# Designing a minibinder for plant VPS35

The binder covers a largely helical surface of vacuolar protein sorting-associated protein 35 (VPS35) from flowering plants, where hydrophobic side chains lie among arginines and lysines, bordered by loops. It is a 91-residue minibinder that meets this surface with two helices. All structures and binding effects described here come from computation, not experiment.

Target sequence: MNVFGVENRDTLTHKATGYSAKLLKKPDQCRAVYACSHLFWVDEQDGTKDGERVLLCLKRALRIANAAQQMANATRGSSGPVILFIEILNKYIYFFEKGNPQITSSVLQGLIELIKTEMQSDSTSDPSADAFLASTLRYIQFQKQKGGVMGEKYEPIKV

Starting binder: AEEEAVKVFEQLFKIVRKFQKIQAKKRRIVRKLKRLIKRLKKKGGDDDSKKLKKKIKKAKKKIKKLRKKINKLADEILDIIDELEDVDDDD

The predicted pose of the binder on its target:
Amino acid sequence: MNVFGVENRDTLTHKATGYSAKLLKKPDQCRAVYACSHLFWVDEQDGTKDGERVLLCLKRALRIANAAQQMANATRGSSGPVILFIEILNKYIYFFEKGNPQITSSVLQGLIELIKTEMQSDSTSDPSADAFLASTLRYIQFQKQKGGVMGEKYEPIKV
Amino acid sequence: AEEEAVKVFEQLFKIVRKFQKIQAKKRRIVRKLKRLIKRLKKKGGDDDSKKLKKKIKKAKKKIKKLRKKINKLADEILDIIDELEDVDDDD
């Protein structure tokens, strides 16, 4: 999907919605927070690359996602909470591949295990989250099988 | 709780816009600095070389000042993000 691209996350997202009522709910708060990670690491010539602040954003997003899951568990089943963790995992993967030294294979492994545990927690299965996690894990496995520099980066990660 | 979250997000958006604006300004000056350095290497007369060195020094000073401002704004963004947890304690 190249129409929407990476460039839209930092510029158009801030313009399009303006932090309306959508940002009042925990899932939208989580998404706004993990989007802030791109303020601190821009994959362009002369772009900022602040790996520590990227990780701080992503950790905060995880805390918000956890709060959202706790709220959903207390009410009607929502298909949103677990998918937030997988969204954040894909952000971790992005920065991992870009060479953020704060995001190691051990960090990715820990987050993958957390997500598997959260999905094994009871409550209603979320087919969208299942499919997203499966797709993410297939991507990692494909990179390992393909080899090269990126395959070697993923080699320590057990999927 | 929802009204407080909206206020915090409005504050966040405002600071993010300022951060991005200052980042863009720094990037533009970095590009100017690179062009000035390239011109200096190609040699000019003594007058050209002296003017270029002065412009290079001025650009480097401005970049350093903008980096400090960007770092301060980055801390403010993270502080605001921390406030999001506090806003949601009340329900």

Each step mutates the incumbent, the best binder so far, and is compared with it. Mutations always refer to the binder.

1. Are F9M and D75L together favourable or unfavourable for binding? Unfavourable, by prediction. In binder helix 1, Phe9 packs against the target's Tyr19, Gln29 and Ala32, whereas Met9 lies against Leu23 and Gln29. In helix 2, Asp75 forms a salt bridge with target Arg53, which leucine cannot do. Losing that charge pair may contribute, although the two mutations are not tested separately.

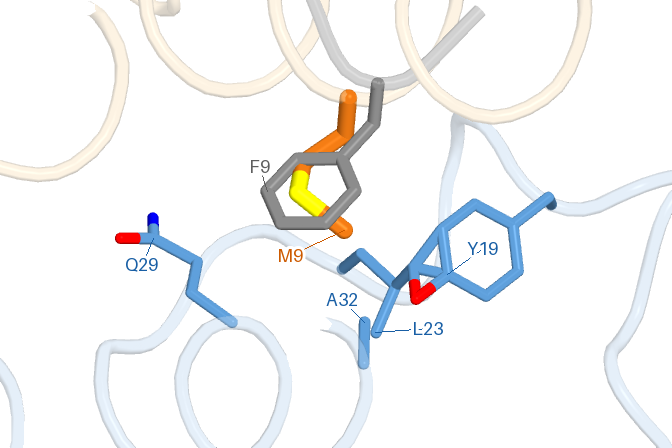
F9M beside target Tyr19, Leu23, Gln29 and Ala32, with the old side chain gray, the new one orange and the target's residues blue. The close-ups each come from a single predicted structure, whose polar contacts are dashed; the text counts only contacts that most of the models share.

2. If we introduce F19Q and I81Y, should we expect the binder to improve? No, expect a decline. Binder Phe19 rests on the target's Leu39 and Phe40, while polar glutamine only grazes Leu39. In helix 2, Tyr81 keeps isoleucine's contact with target Val33, trades Cys36 for Cys57 and makes a backbone hydrogen bond with Arg60. That bond probably cannot repay the lost hydrophobic packing.

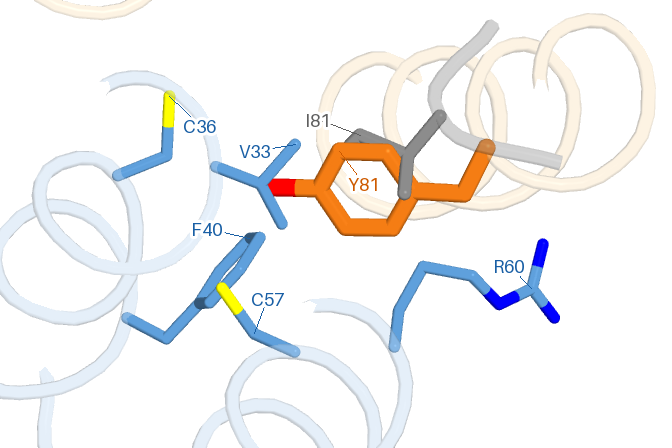
I81Y with target Val33, Cys36, Phe40, Cys57 and Arg60.

3. What do E2M, R17E and L78N do to the interaction? They are predicted to loosen it. Met2 settles on target Leu24, which glutamate only brushes, and binder position 17 has no lasting contact either way. Binder Leu78 packs against the target's Arg53 and Leu56, but shorter, polar asparagine hardly reaches them, making it the likeliest cause.

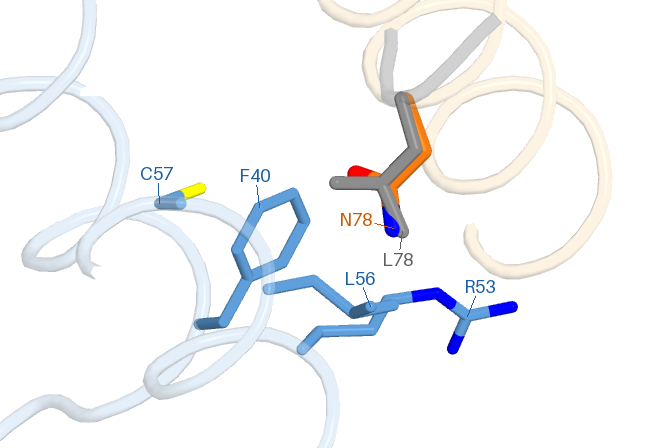
L78N with target Phe40, Arg53, Leu56 and Cys57.

4. Is the binder weaker or stronger with F13T and L78W? Much weaker, by prediction. Originally, binder Phe13 lies against target Tyr19, and binder Leu78 against Arg53 and Leu56. The variant has no reliable modelled placement, so its contacts cannot be read. Threonine removes an aromatic ring, and tryptophan may be too bulky for its site.

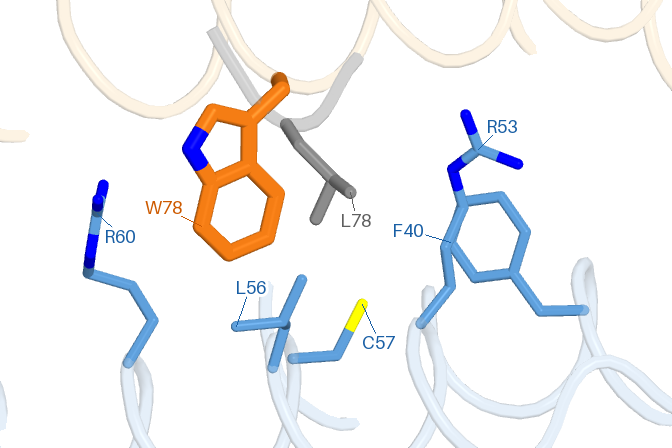
L78W with target Phe40, Arg53, Leu56, Cys57 and Arg60.

5. Does the variant with F13Y and F19Y retain less affinity than the incumbent? No, it is predicted to hold more, and becomes the incumbent. Binder Tyr19 preserves phenylalanine's packing on the target's Leu39 and Phe40 and adds a hydrogen bond to the Leu39 backbone, plausibly the source of the gain. Binder position 13 leaves target Tyr19 and only skims Ala16. The binder shifts, and its Arg27 loses a salt bridge with target Glu44.

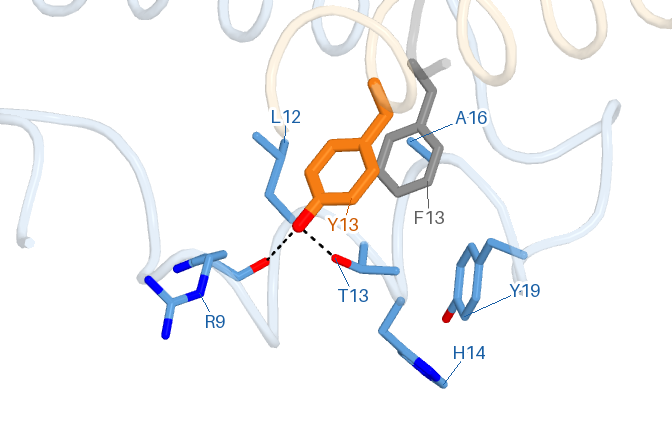
F13Y with target Arg9, Leu12, Thr13, His14, Ala16 and Tyr19.

6. How would you characterise the effect of K34T and A74Q? Strongly unfavourable: predicted binding suffers greatly. Binder position 34 exchanges a salt bridge with the target's loop residue Asp46 for a hydrogen bond to Gln45. Gln74, in helix 2, meets target Phe40 and Arg53 as alanine does, but its bulk may push the binder aside. The binder does move: its Tyr19 leaves Phe40, its Gln20 leaves Leu39, and its Arg27 approaches the like-charged target Arg9.

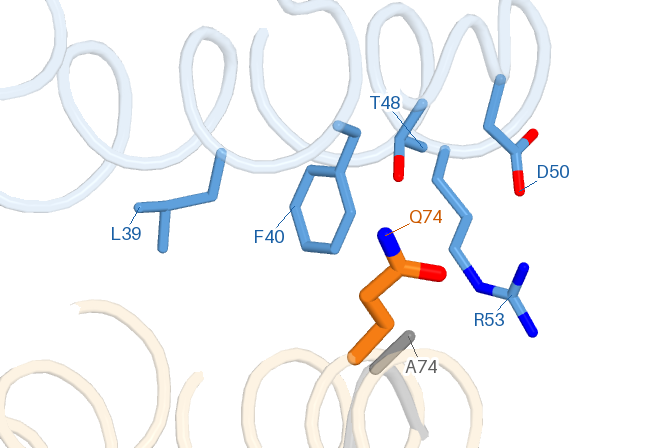
A74Q with target Leu39, Phe40, Thr48, Asp50 and Arg53.

7. Do E2K, F9M and E85A favour or disfavour binding? Neither; the prediction looks neutral, and the incumbent stays. Binder position 2 swaps a salt bridge with target Lys25 for packing on Leu24. Position 9 moves from the target's Gln29 and Ala32 to its Tyr19 as the binder shifts. Ala85 gives up glutamate's salt bridges with target Arg60 and Arg63, so these appear dispensable, unless the other changes compensate.

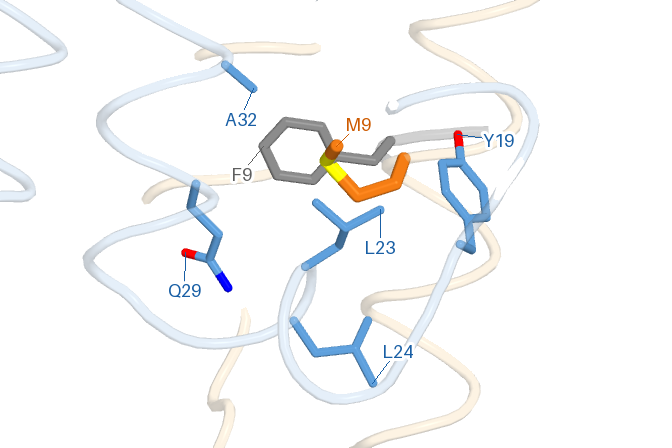
F9M with target Tyr19, Leu23, Leu24, Gln29 and Ala32.

8. Should we expect F9D and L84E to improve the binder? No, a decline is predicted. Binder position 9 abandons the target's Gln29 and Ala32 for Ala21. Leu84 lightly touches target Gln29, Val33 and Ile64, whereas Glu84 only grazes Ser20. The binder shifts and its Val6 loses target Leu24. Charged groups are costly to shield from water, which may explain the move.

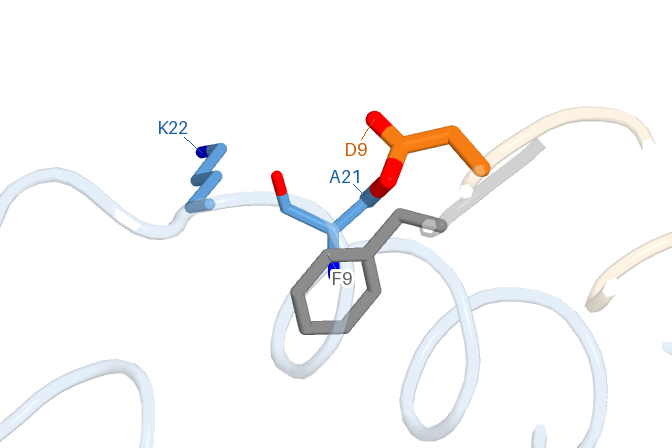
F9D with target Ala21 and Lys22, the old binder superimposed on the new pose.

9. What do F9V, L78M and E85V do to the interaction? They tighten it in the model, and this variant becomes the incumbent. Flexible Met78 keeps leucine's contacts with the target's Phe40, Arg53 and Leu56 and also reaches Cys57. Val85 replaces salt bridges with packing against target Arg60, Arg63 and Ile64; arginine's stem offers a nonpolar surface. Val9 leaves target Gln29 and Ala32 for Leu24, and the binder's shift brings its Glu2, Glu3 and Val6 onto Leu23. Broader packing probably helps, but no mutation can be credited alone.

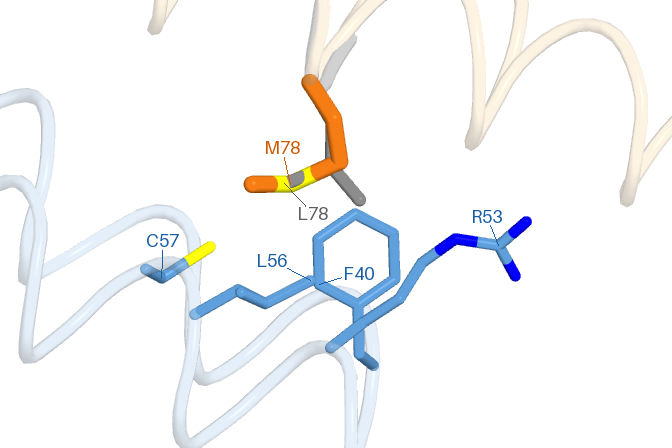
L78M with target Phe40, Arg53, Leu56 and Cys57.

10. Weaker or stronger: the binder with E2F, V16I and I77L? Weaker, the model predicts. Position 2 moves from target Leu23 to Leu24, while binder Val6 loses both. Ile16 keeps valine's contact with target Leu39 but not with Leu12, and Leu77 rests on target Phe40 as isoleucine does. Other contacts form, including the salt bridge from binder Arg27 to target Glu44, so the cause is unclear.

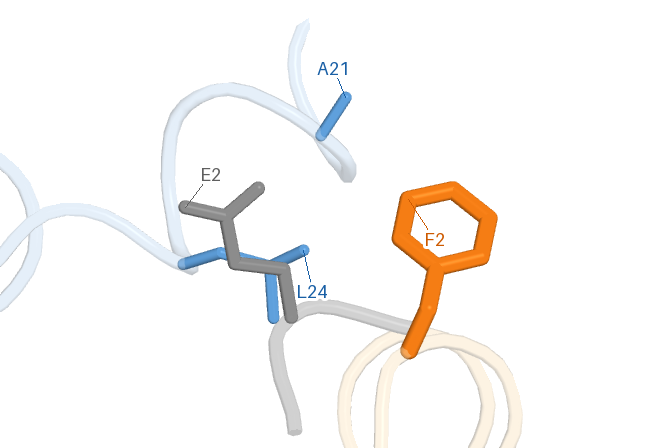
E2F with target Ala21 and Leu24, the old binder overlaid on the new pose.

11. Do Y13F, Q20R and K34V leave the binder with less affinity? No, predicted affinity is about the same, and the incumbent stands. Binder Tyr13, by now packed on the target's Leu12, Ala16 and Ala32, gives way to a phenylalanine against Lys15. Arg20 keeps glutamine's packing on target Arg9 and Leu39 despite bringing like charges together. Val34 drops the salt bridge to target Asp46, suggesting that its loss is not the main problem in step 6.

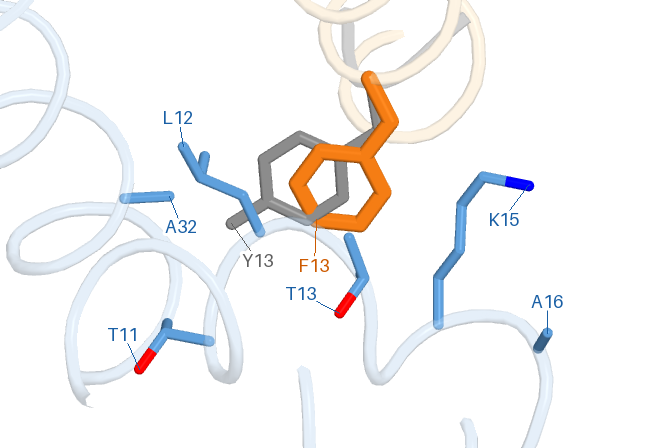
Y13F with target Thr11, Leu12, Thr13, Lys15, Ala16 and Ala32.

12. How do L12A, R17V and A74I affect binding? Very unfavourably: computed binding falls sharply. Shortening binder Leu12 removes its packing on target Cys36, while position 17 loses only glancing contacts with Thr13 and Thr17. Ile74 still meets target Phe40 and Arg53, but the binder shifts. As in step 6, a larger residue at 74 accompanies a large decline, which suggests crowding, although L12A may share the blame.

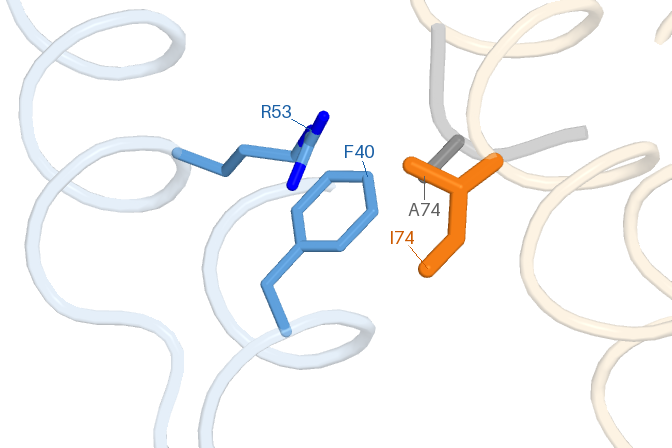
A74I with target Phe40 and Arg53.

13. Are E10R, I37Q and A74G favourable or unfavourable? Neither, by prediction, so the incumbent remains. Binder Glu10 only brushes target Ser20, and neither Arg10 nor either residue at 37 holds a lasting contact. Gly74 nearly loses alanine's contact with the target's Phe40 and Arg53, while binder Asn71 gains a backbone hydrogen bond with Arg53. Smallness at 74 seems to matter more than packing.

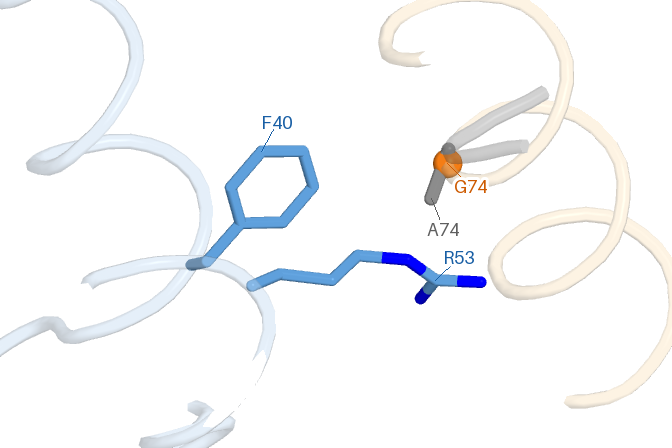
A74G with target Phe40 and Arg53.

14. If we introduce L12M and I81M, should the binder improve? No, expect it to decline. Binder Met12 scarcely reaches target Cys36, on which leucine packs. Met81 keeps isoleucine's contacts with the target's Val33 and Cys36 but loses Arg60, and the binder shifts. Branched side chains may fill these sites better than a slender, flexible one.

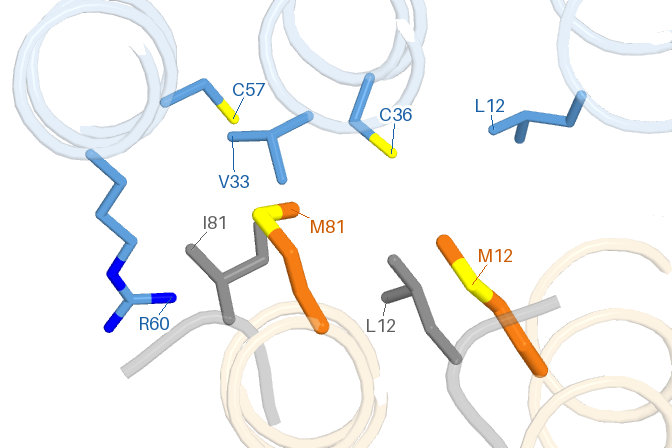
I81M and L12M with target Leu12, Val33, Cys36, Cys57 and Arg60.

15. What do Y13F and D91N do to the interaction? Nothing notable; it is predicted to hold, and the incumbent is kept. Phe13 retains target Ala16 and Ala32 and exchanges Leu12 for Leu23, so the hydroxyl at 13 appears unnecessary. At the binder's tail, Asn91 forfeits aspartate's salt bridge with target Lys26. Binder residues 2, 3 and 6 release target Leu23, as they also do in step 11, without evident cost.

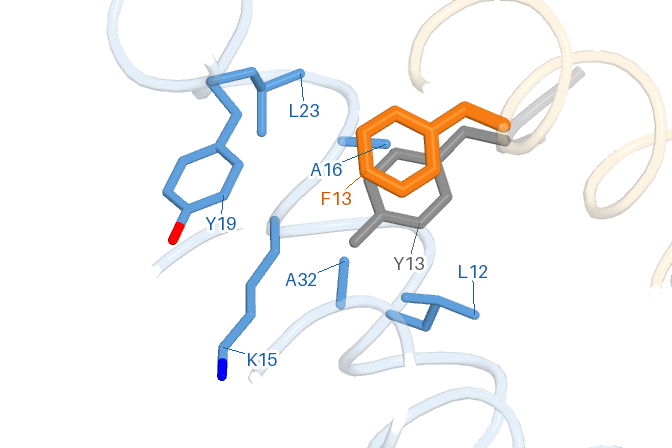
Y13F with target Leu12, Lys15, Ala16, Tyr19, Leu23 and Ala32.

16. Is the binder weaker or stronger with A5L and I77E? Far weaker, by prediction. In the incumbent, Ala5 just grazes target Gln29 and Ile77 packs on target Phe40. The variant cannot be placed with confidence, so it offers no contacts to compare. Putting a charge against that hydrophobic ring is a plausible cause, though the larger Leu5 may contribute.

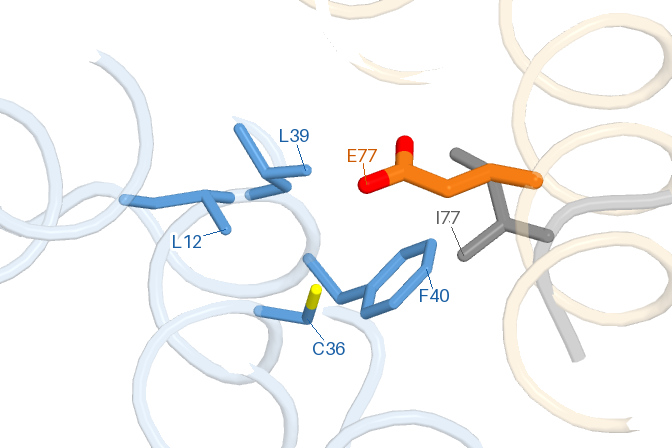
I77E with target Leu12, Cys36, Leu39 and Phe40.

The best design comes from step 9 and carries F9V, F13Y, F19Y, L78M and E85V. It is predicted to bind far better than the starting binder, with a confidently modelled interface.

Final binder: AEEEAVKVVEQLYKIVRKYQKIQAKKRRIVRKLKRLIKRLKKKGGDDDSKKLKKKIKKAKKKIKKLRKKINKLADEIMDIIDELVDVDDDD

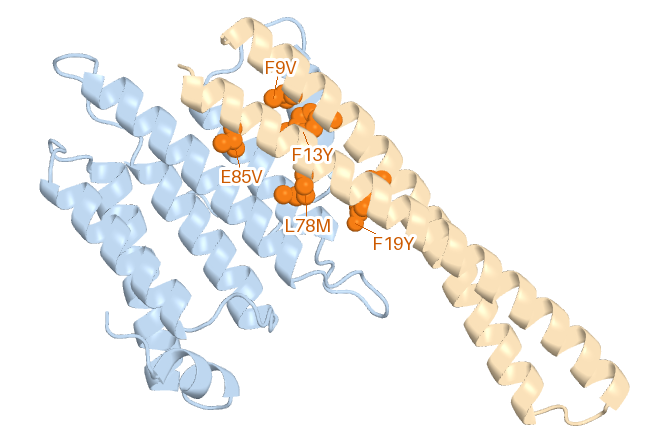
The final complex, with the target pale blue, the binder pale orange and side chains that differ from the start as orange spheres.

Since mutations come in groups, preferences at single positions are inferences. The predictions favour hydrophobic cover over the target's Val33, Cys36, Leu39, Phe40 and Leu56. On binder helix 1, that means leucine at 12, valine at 16, an aromatic ring at 13, and tyrosine at 19, which both packs and hydrogen-bonds. On helix 2, it means alanine or glycine at 74, isoleucine at 77 and 81, and methionine at 78. Valine suits 9 and 85 in combination with Met78.

The best design also keeps Asp75 and Asp82 paired with target Arg53 and Arg60, while the salt bridges from binder positions 34, 85 and 91 look expendable. The predictions disfavour enlarging 74, placing acids at 9, 77 or 84, substituting polar amides at 19 or 78, and putting bulky rings at 78 or 81.